A tyrosine on a strand of the target, a RanBP2-type domain-containing protein from the Fusarium solani species complex, marked the binding site, with an arginine and a second tyrosine directly after it in the chain. The binder was an antibody Fv. Nothing was tested at the bench: all structures and effects on binding were computed.

Target sequence: MVKQKEIRDDHKKWRCMQMFRTEVRCYRYNDMDIKQCANCKAKRDAGDEAINANLDKIGKLDRVEKDGTEWWEYD

Starting design: VH: DVQLKQSGSSLVQPSQSLSVTCTVSGFSLTNYGVHWVRQSPGKGLEWLGVIWWDGKTDYNAAFISRLSITKDNSKSQVFFKMNSLQARDTAIYYCARGLGHYSKNSPLLYWGQGTSVTVSS VL: DIQVTQTPSSLSASLGGKVTITCKTSQDTLNFFAWYQHKPGKGPRLLIHYADELIPGIPSRFSGSGSGRDYSFSISNLEPEDIATYYCLQYFSGPTFGGGTKLEIK

Here is the predicted structure of the unmutated complex.
Amino acid sequence: MVKQKEIRDDHKKWRCMQMFRTEVRCYRYNDMDIKQCANCKAKRDAGDEAINANLDKIGKLDRVEKDGTEWWEYD
Amino acid sequence: DVQLKQSGSSLVQPSQSLSVTCTVSGFSLTNYGVHWVRQSPGKGLEWLGVIWWDGKTDYNAAFISRLSITKDNSKSQVFFKMNSLQARDTAIYYCARGLGHYSKNSPLLYWGQGTSVTVSS
Amino acid sequence: DIQVTQTPSSLSASLGGKVTITCKTSQDTLNFFAWYQHKPGKGPRLLIHYADELIPGIPSRFSGSGSGRDYSFSISNLEPEDIATYYCLQYFSGPTFGGGTKLEIK
């Protein structure tokens, strides 16, 4: 699987997959121009999903480096 | 395109069973839950149950004793069976797909066309 | 079971006007809350999810708000195509629809 820094053109949103309560994931869809989830306030992090304009999952955030560089793995 | 296509309308006698098949396309049953909802004149929309991607089911407590949802992933089909129908079960029955990929907390985005069920008295 | 109380049950308003529908839940649903439009002969249409987020393609004259146990839905600039029954849905635990609101436009 190819991991890349470049954001794919159809990658319009991200879905927060972070836990904000025991056994409850956030699932909030966020526009790509924000990096802090509008609901749970978690920073965009590994496991969050890449989402297209139709709300389809098109990939995931693989990792975030200490300098904030994001590596995405598209499906 | 995501589509859910349901088997046709039924006239059911009291105490008999209802069976509806929901055939899906544009997504895999191994990635999404499929829910069942009915619309009746007396109660509007009622959630009935769900079969999850892993085959586990959850049912509305009011229906659990007479409801069975199963599926065949390879045929892209979900099977709804409800026993012991009475006049109050006259409704339009829908299958629907959840919005989120592998999400148990998900609203229903794509809906079948509905199956009209009349229970004769 | 999470109970959902939707008010009002019916509503009449003028074209170009604004209406608001409310739902109250018996417990916190953590914003796992949706609004649907339902017209005869068609399946329900999801308008808003996560309490306040429009589904792609839904006009911005539809809006949602609220949190916890209190949720509101509004339609501004009412159009004839908005004649429908509207339902709220909590989808936190064992999904529950509200009782519905029939909207008429004069």
């Amino acid at each position: 699987m190819v991991k890349q820094k470049e954001i794919r053109d159809d990658h319009k949103k991200w879905r927060c997959m972070q836990m904000f309560r025991t056994e409850v994931r956030c699932y909030r869809y966020n526009d790509m121009d924000i990096k802090q989830c509008a609901n749970c306030k978690a920073k965009r992090d590994a496991g969050d999903e890449a989402i297209n304009a139709n709300l389809d999952k098109i990939g995931k955030l693989d990792r975030v480096e200490k300098d904030g560089t994001e590596w995405w793995e598209y499906d | 395109d995501v589509q859910l296509k349901q088997s046709g309308s039924s006239l059911v006698q009291p105490s008999q069973s209802l069976s509806v098949t929901c055939t899906v396309s544009g997504f895999s049953l191994t990635n999404y839950g499929v829910h069942w909802v009915r619309q009746s004149p007396g109660k509007g929309l009622e959630w009935l149950g769900v079969i999850w991607w892993d085959g586990k089911t959850d049912y509305n407590a009011a229906f659990i004793s007479r409801l069975s949802i199963t599926k065949d992933n390879s045929k892209s089909q979900v099977f709804f069976k409800m026993n012991s129908l009475q006049a109050r079960d006259t409704a339009i029955y829908y299958c629907a797909r959840g919005l989120g990929h592998y999400s148990k907390n998900s609203p229903l985005l794509y809906w079948g066309q509905g199956t009209s069920v009349t229970v004769s008295s | 079971d999470i109970q959902v109380t939707q008010t009002p049950s019916s509503l009449s308003a003028s074209l170009g006007g604004k209406v608001t529908i409310t739902c109250k839940t018996s417990q916190d649903t953590l914003n796992f809350f949706a609004w649907y439009q339902h017209k005869p002969g068609k399946g329900p249409r999801l308008l808003i999810h996560y309490a306040d987020e429009l589904i792609p393609g839904i006009p911005s004259r539809f809006s949602g708000s609220g949190s916890g146990r209190d949720y509101s839905f509004s339609i501004s600039n009412l159009e004839p195509e908005d004649i429908a029954t509207y339902y709220c849905l909590q989808y936190f635990s064992g999904p529950t629809f509200g009782g519905g609101t029939k909207l008429e436009i004069k």

Binder residues are labelled VH or VL and numbered sequentially along each chain. At the start, CDR-H3 lay against target Tyr27, Leu55 and Lys57, CDR-L1 covered target Phe20, Arg21 and Val24, and two acidic CDR-L2 residues paired with target Arg28. Each trial began from the best design so far, called the parent.

## Trial 1: VL Phe32Glu and Ile55Leu

VL Phe32, which rested on target Val24, became glutamate, and VL Ile55, which grazed target Leu55, became leucine. The pair weakened predicted binding and was dropped. The variant could not be placed reliably on the target. A charge beside valine may have been costly, although neither mutation was tested alone.

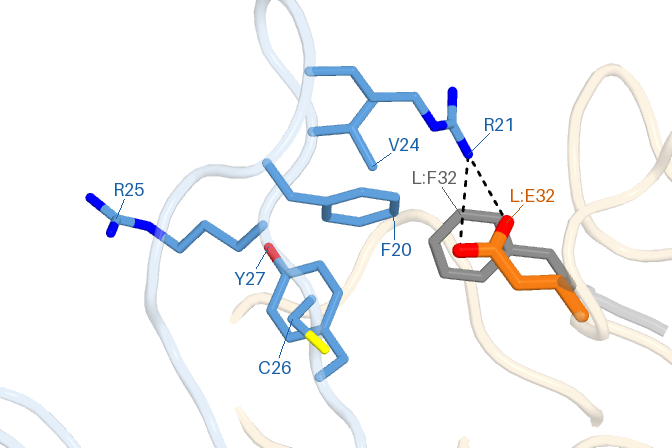
VL Phe32Glu is shown near target Val24 and Tyr27, with the old side chain gray, the new one orange and target residues blue. In every panel, a dashed line is a polar contact in that particular model; the text goes by what most predictions agree on, which may be fewer bonds.

## Trial 2: VH Asn105Arg

Arginine replaced VH Asn105, which lay against target Tyr27. In terms of modelled binding, this was neither a clear gain nor a clear loss, and the parent was kept. The arginine only brushed target Val24, so its extra length apparently added little.

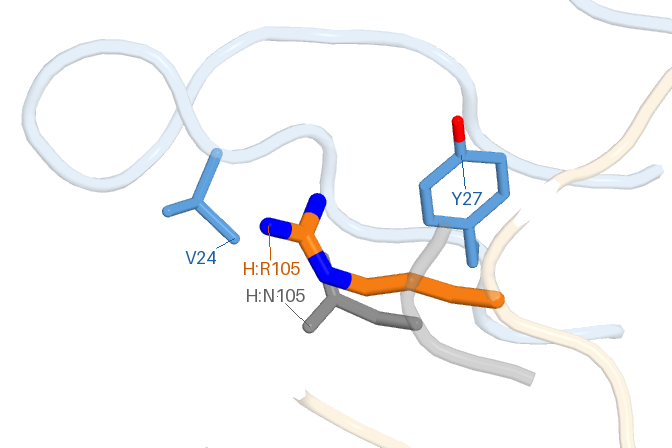
VH Asn105Arg is shown with target Val24 and Tyr27.

## Trial 3: VH His101Asp and VL Asp52Tyr

This trial replaced VH His101, which touched target Lys57 and hydrogen-bonded through its backbone to Arg15, and VL Asp52, which formed a salt bridge with target Arg28. The mutations were expected to weaken the complex and were discarded. No dependable binding mode emerged. Losing the charge opposite Arg28 was one plausible cause.

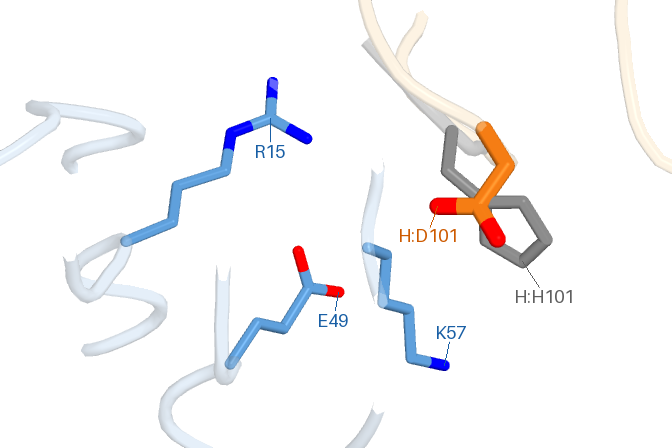
VH His101Asp is shown with target Arg15, Glu49 and Lys57.

## Trial 4: VL Tyr50Leu

Leucine replaced VL Tyr50, which packed against target Arg28 and Asn39 and hydrogen-bonded to the latter. Predicted binding dropped, and the parent stood. The variant's placement was uncertain, but leucine lacks both the flat ring and the hydroxyl that probably suited this polar patch.

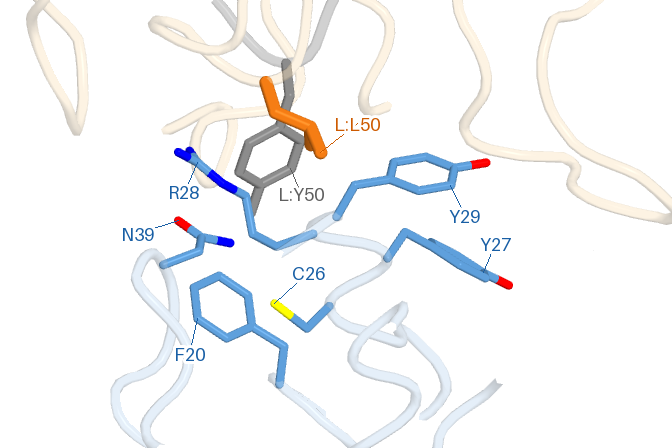
VL Tyr50Leu is shown with target Tyr27, Arg28 and Asn39.

## Trial 5: VH Leu99Thr and VL Tyr50Trp

The same VL tyrosine became tryptophan, while VH Leu99, in contact with target Leu55, became threonine. The computed effect was unfavorable for binding, and neither mutation was kept. With no reliable complex to inspect, either the bulkier ring or the loss of a leucine–leucine contact could have been responsible.

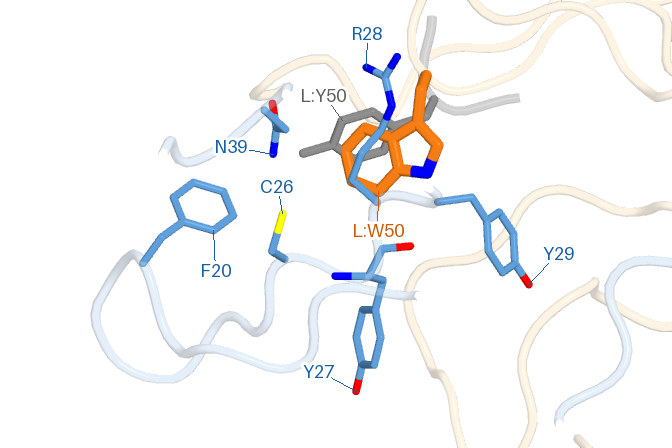
VL Tyr50Trp is shown with target Tyr27, Arg28 and Asn39.

## Trial 6: VH Tyr102Gln

Glutamine replaced VH Tyr102, which made only glancing contact with target Tyr27. For this variant, predicted affinity improved greatly, and it became the parent. Glutamine touched Tyr27 just as lightly, so the contacts did not explain the gain. An effect on the shape of CDR-H3 was possible.

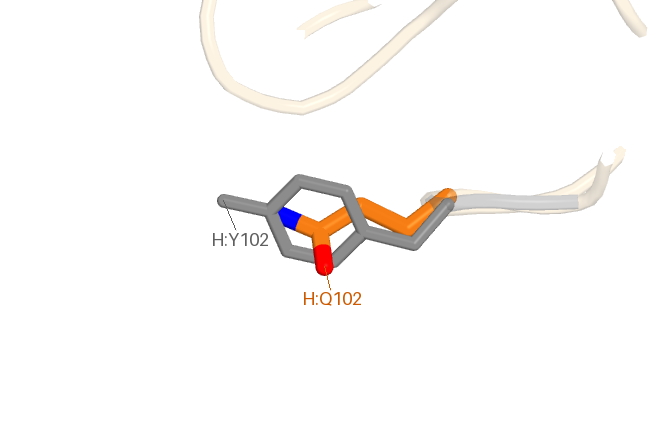
VH Tyr102Gln is shown with no target residue near enough to be drawn.

## Trial 7: VH Tyr110Asp and VL Phe92Gly

VH Tyr110, which had no stable target contact, became aspartate, and VL Phe92, which leaned on target Val24, became glycine. Together they sharply weakened predicted binding and were set aside. The complex was poorly defined. Glycine presumably left Val24 less covered, though the aspartate might also have disturbed the Fv itself.

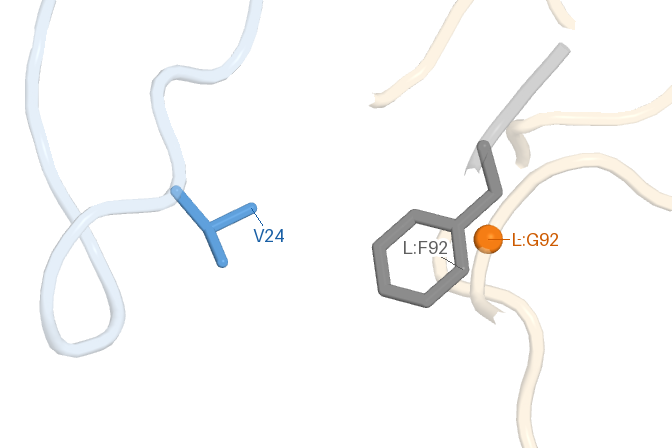
VL Phe92Gly is shown with target Val24.

## Trial 8: VH Ser103Val and VL Asn31His

VH Ser103, lying against target Tyr27, became valine, and VL Asn31, barely reaching target Asn39, became histidine. In modelled binding this was a large step backward, and the parent remained. Both new residues kept similar contacts, but the backbone hydrogen bond from VH His101 to target Arg15 disappeared. The branched valine may have shifted the loop, although its effect was not isolated.

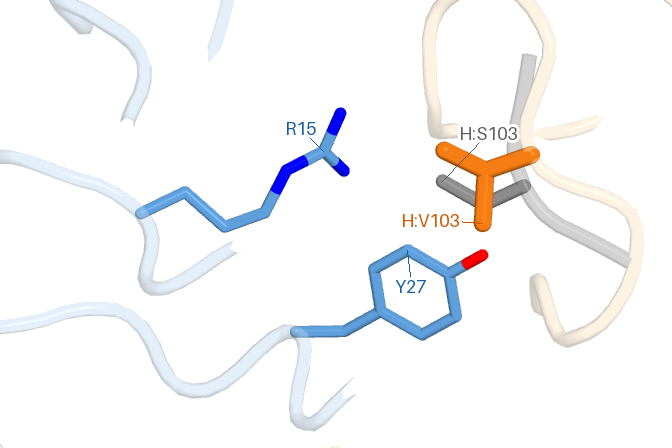
VH Ser103Val is shown with target Arg15 and Tyr27.

## Trial 9: VL Phe32Ala and Phe92His

Two rings that met target Val24 were replaced: VL Phe32, which in this parent also touched target Tyr27, and VL Phe92. The change was expected to weaken the complex severely and was not retained. No trustworthy arrangement was found. As in trials 1 and 7, the result suggested that Val24 favored large nonpolar neighbors.

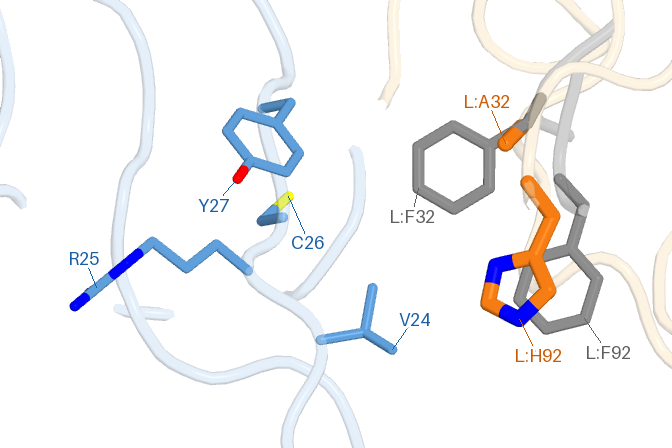
VL Phe32Ala and Phe92His are shown with target Val24 and Tyr27.

## Trial 10: VL Leu30Val and Pro56Met

VL Leu30, against target Phe20 and Arg21, became valine, and VL Pro56, against target Leu55, became methionine. Computed binding fell steeply, leaving the parent in place. The new contacts could not be assigned. Valine may have been too short, or flexible methionine a poor substitute for compact proline.

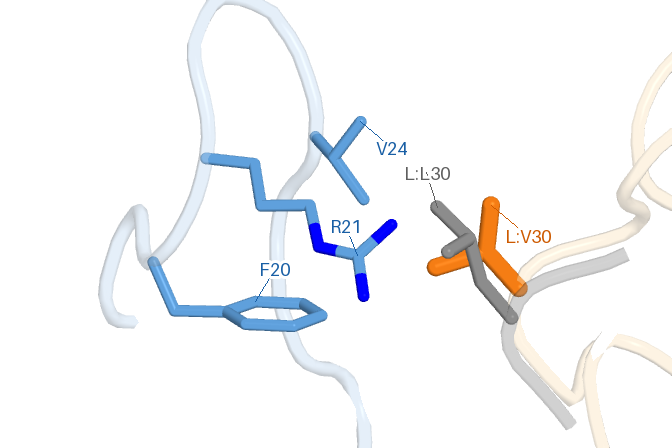
VL Leu30Val is shown with target Phe20, Arg21 and Val24.

## Trial 11: VH Gly100Trp and VL Ile55Lys

Tryptophan replaced VH Gly100, which skimmed target Arg15 and Tyr29, and lysine replaced VL Ile55, at the edge of target Leu55. The predicted effect was strongly unfavorable, and both were rejected. The variant had no well-defined position on the target. Crowding by the indole, or a charge near leucine, could have accounted for this.

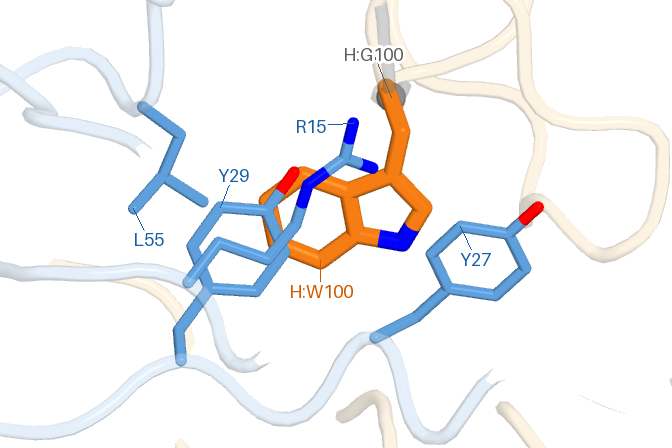
VH Gly100Trp is shown laid onto the parent's pose, with target Arg15, Tyr27, Tyr29 and Leu55.

## Trial 12: VH Trp53Tyr and Asn105Arg

VH Trp53, without a lasting target contact, became tyrosine, and VH Asn105, still against target Tyr27, again became arginine. Predicted affinity improved, and both mutations entered the parent. The tyrosine made no steady contact either, whereas the arginine now spanned target Val24 and Tyr27. That broader packing may have helped, but arginine alone had been about neutral in trial 2, so any benefit probably depended on VH Tyr53 or Gln102.

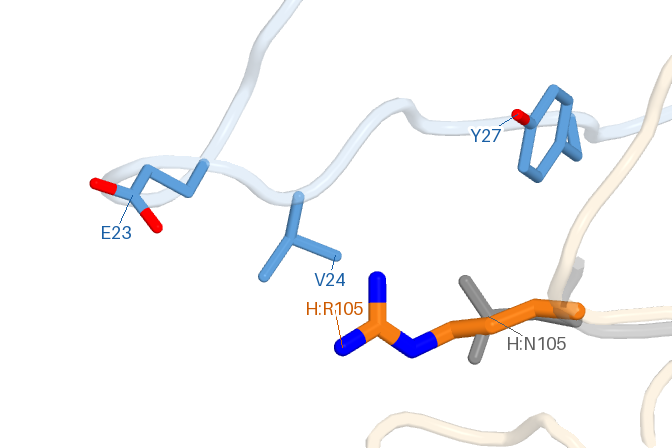
VH Asn105Arg is shown with target Glu23, Val24 and Tyr27.

## Trial 13: VH His101Phe and VL Glu53Asp

VH His101, still engaging target Arg15 and Lys57, became phenylalanine, and VL Glu53, packed and salt-bridged against target Arg28, became aspartate. The pair strengthened predicted binding and was carried forward. Phenylalanine preserved the Lys57 contact and the backbone bond to Arg15. The shorter aspartate lost the salt bridge and only grazed target Lys13, Arg28 and Tyr29, while VL Asn31 gained a hydrogen bond to target Asn39. A nonpolar ring along the lysine's methylene groups, or a small settling of VL, may have outweighed the lost bridge.

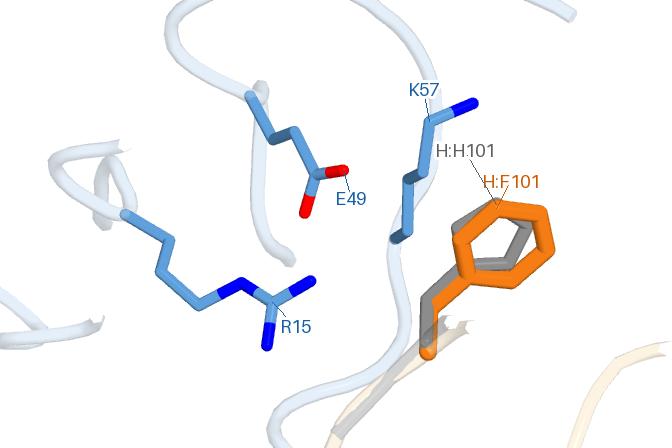
VH His101Phe is shown with target Arg15, Glu49 and Lys57.

## Trial 14: VH Gly100Met and Ser103Tyr

Two small residues were enlarged: VH Gly100, lightly touching target Arg15 and Tyr29, and VH Ser103, by now hydrogen-bonded to Arg15. For modelled binding this was a major setback, and the parent was retained. Both new side chains met target Tyr27, and methionine also met Tyr29. New hydrogen bonds joined VH Tyr32 to target Asp56 and the Leu55 backbone, and the VH Phe101 backbone to target Tyr29. However, the serine's bond vanished, VH Arg105 lost its packing against Val24 and Tyr27, and VL Phe32 lost Tyr27. The added bulk seemingly displaced contacts worth more than those it created.

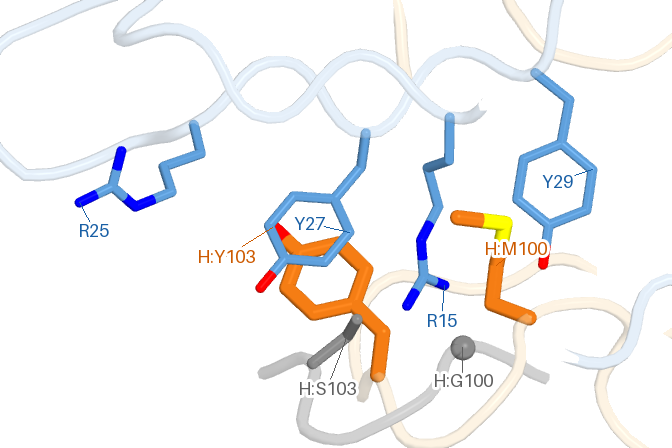
VH Ser103Tyr and Gly100Met are shown with target Arg15, Tyr27 and Tyr29.

## Trial 15: VH Leu99Gln and VL Asn31Val

Glutamine replaced VH Leu99, which sat against target Tyr29 and Leu55, and valine replaced VL Asn31, hydrogen-bonded to target Asn39. These mutations were expected to weaken the complex greatly and were not adopted. Both new residues barely reached those partners. VH Ser103 lost its bond to target Arg15, and VH Arg105 its packing against target Val24. Salt bridges formed from VH Arg97 to target Asp56 and from VL Asp53 to target Arg28, but apparently could not offset the lost packing and hydrogen bonds.

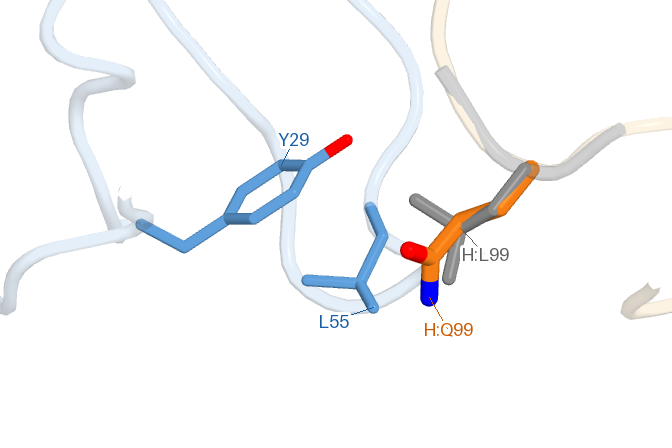
VH Leu99Gln is shown with target Tyr29 and Leu55.

## The resulting design

The best design came from trial 13 and was predicted to bind far better than the start, with a confidently modelled interface. It carried VH Trp53Tyr, His101Phe, Tyr102Gln and Asn105Arg, together with VL Glu53Asp.

Final design: VH: DVQLKQSGSSLVQPSQSLSVTCTVSGFSLTNYGVHWVRQSPGKGLEWLGVIWYDGKTDYNAAFISRLSITKDNSKSQVFFKMNSLQARDTAIYYCARGLGFQSKRSPLLYWGQGTSVTVSS VL: DIQVTQTPSSLSASLGGKVTITCKTSQDTLNFFAWYQHKPGKGPRLLIHYADDLIPGIPSRFSGSGSGRDYSFSISNLEPEDIATYYCLQYFSGPTFGGGTKLEIK

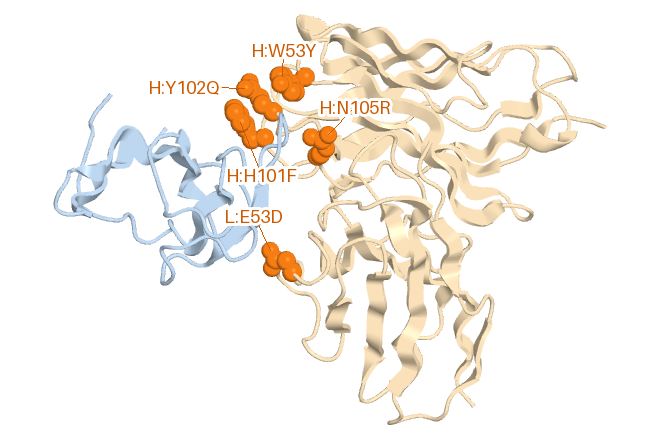
The final complex is shown with the target pale blue, the binder pale orange and side chains that differ from the start as orange spheres.

The predictions favored nonpolar cover for two target patches: VL Leu30, Phe32 and Phe92 around Val24, and VH Leu99 and VL Pro56 against Leu55. They also favored tyrosine at VL 50, which packed along target Cys26 to Arg28 and hydrogen-bonded to Asn39 and the Cys26 backbone. Beside it, polar VL Asn31 met target Asn39, and acidic VL Asp52 paired with target Arg28.

In CDR-H3, the preferred arrangement had small residues at VH 100 and 103, a ring at VH 101 with its backbone bonded to target Arg15, and a long arginine at VH 105 across target Val24 and Tyr27. Glutamine at VH 102 gave the only gain traceable to a single mutation. Although most evidence came from paired mutations, the predictions argued against shrinking or adding polarity to the nonpolar contacts, replacing VL Tyr50, or crowding target Tyr27 with larger residues at VH 100 and 103.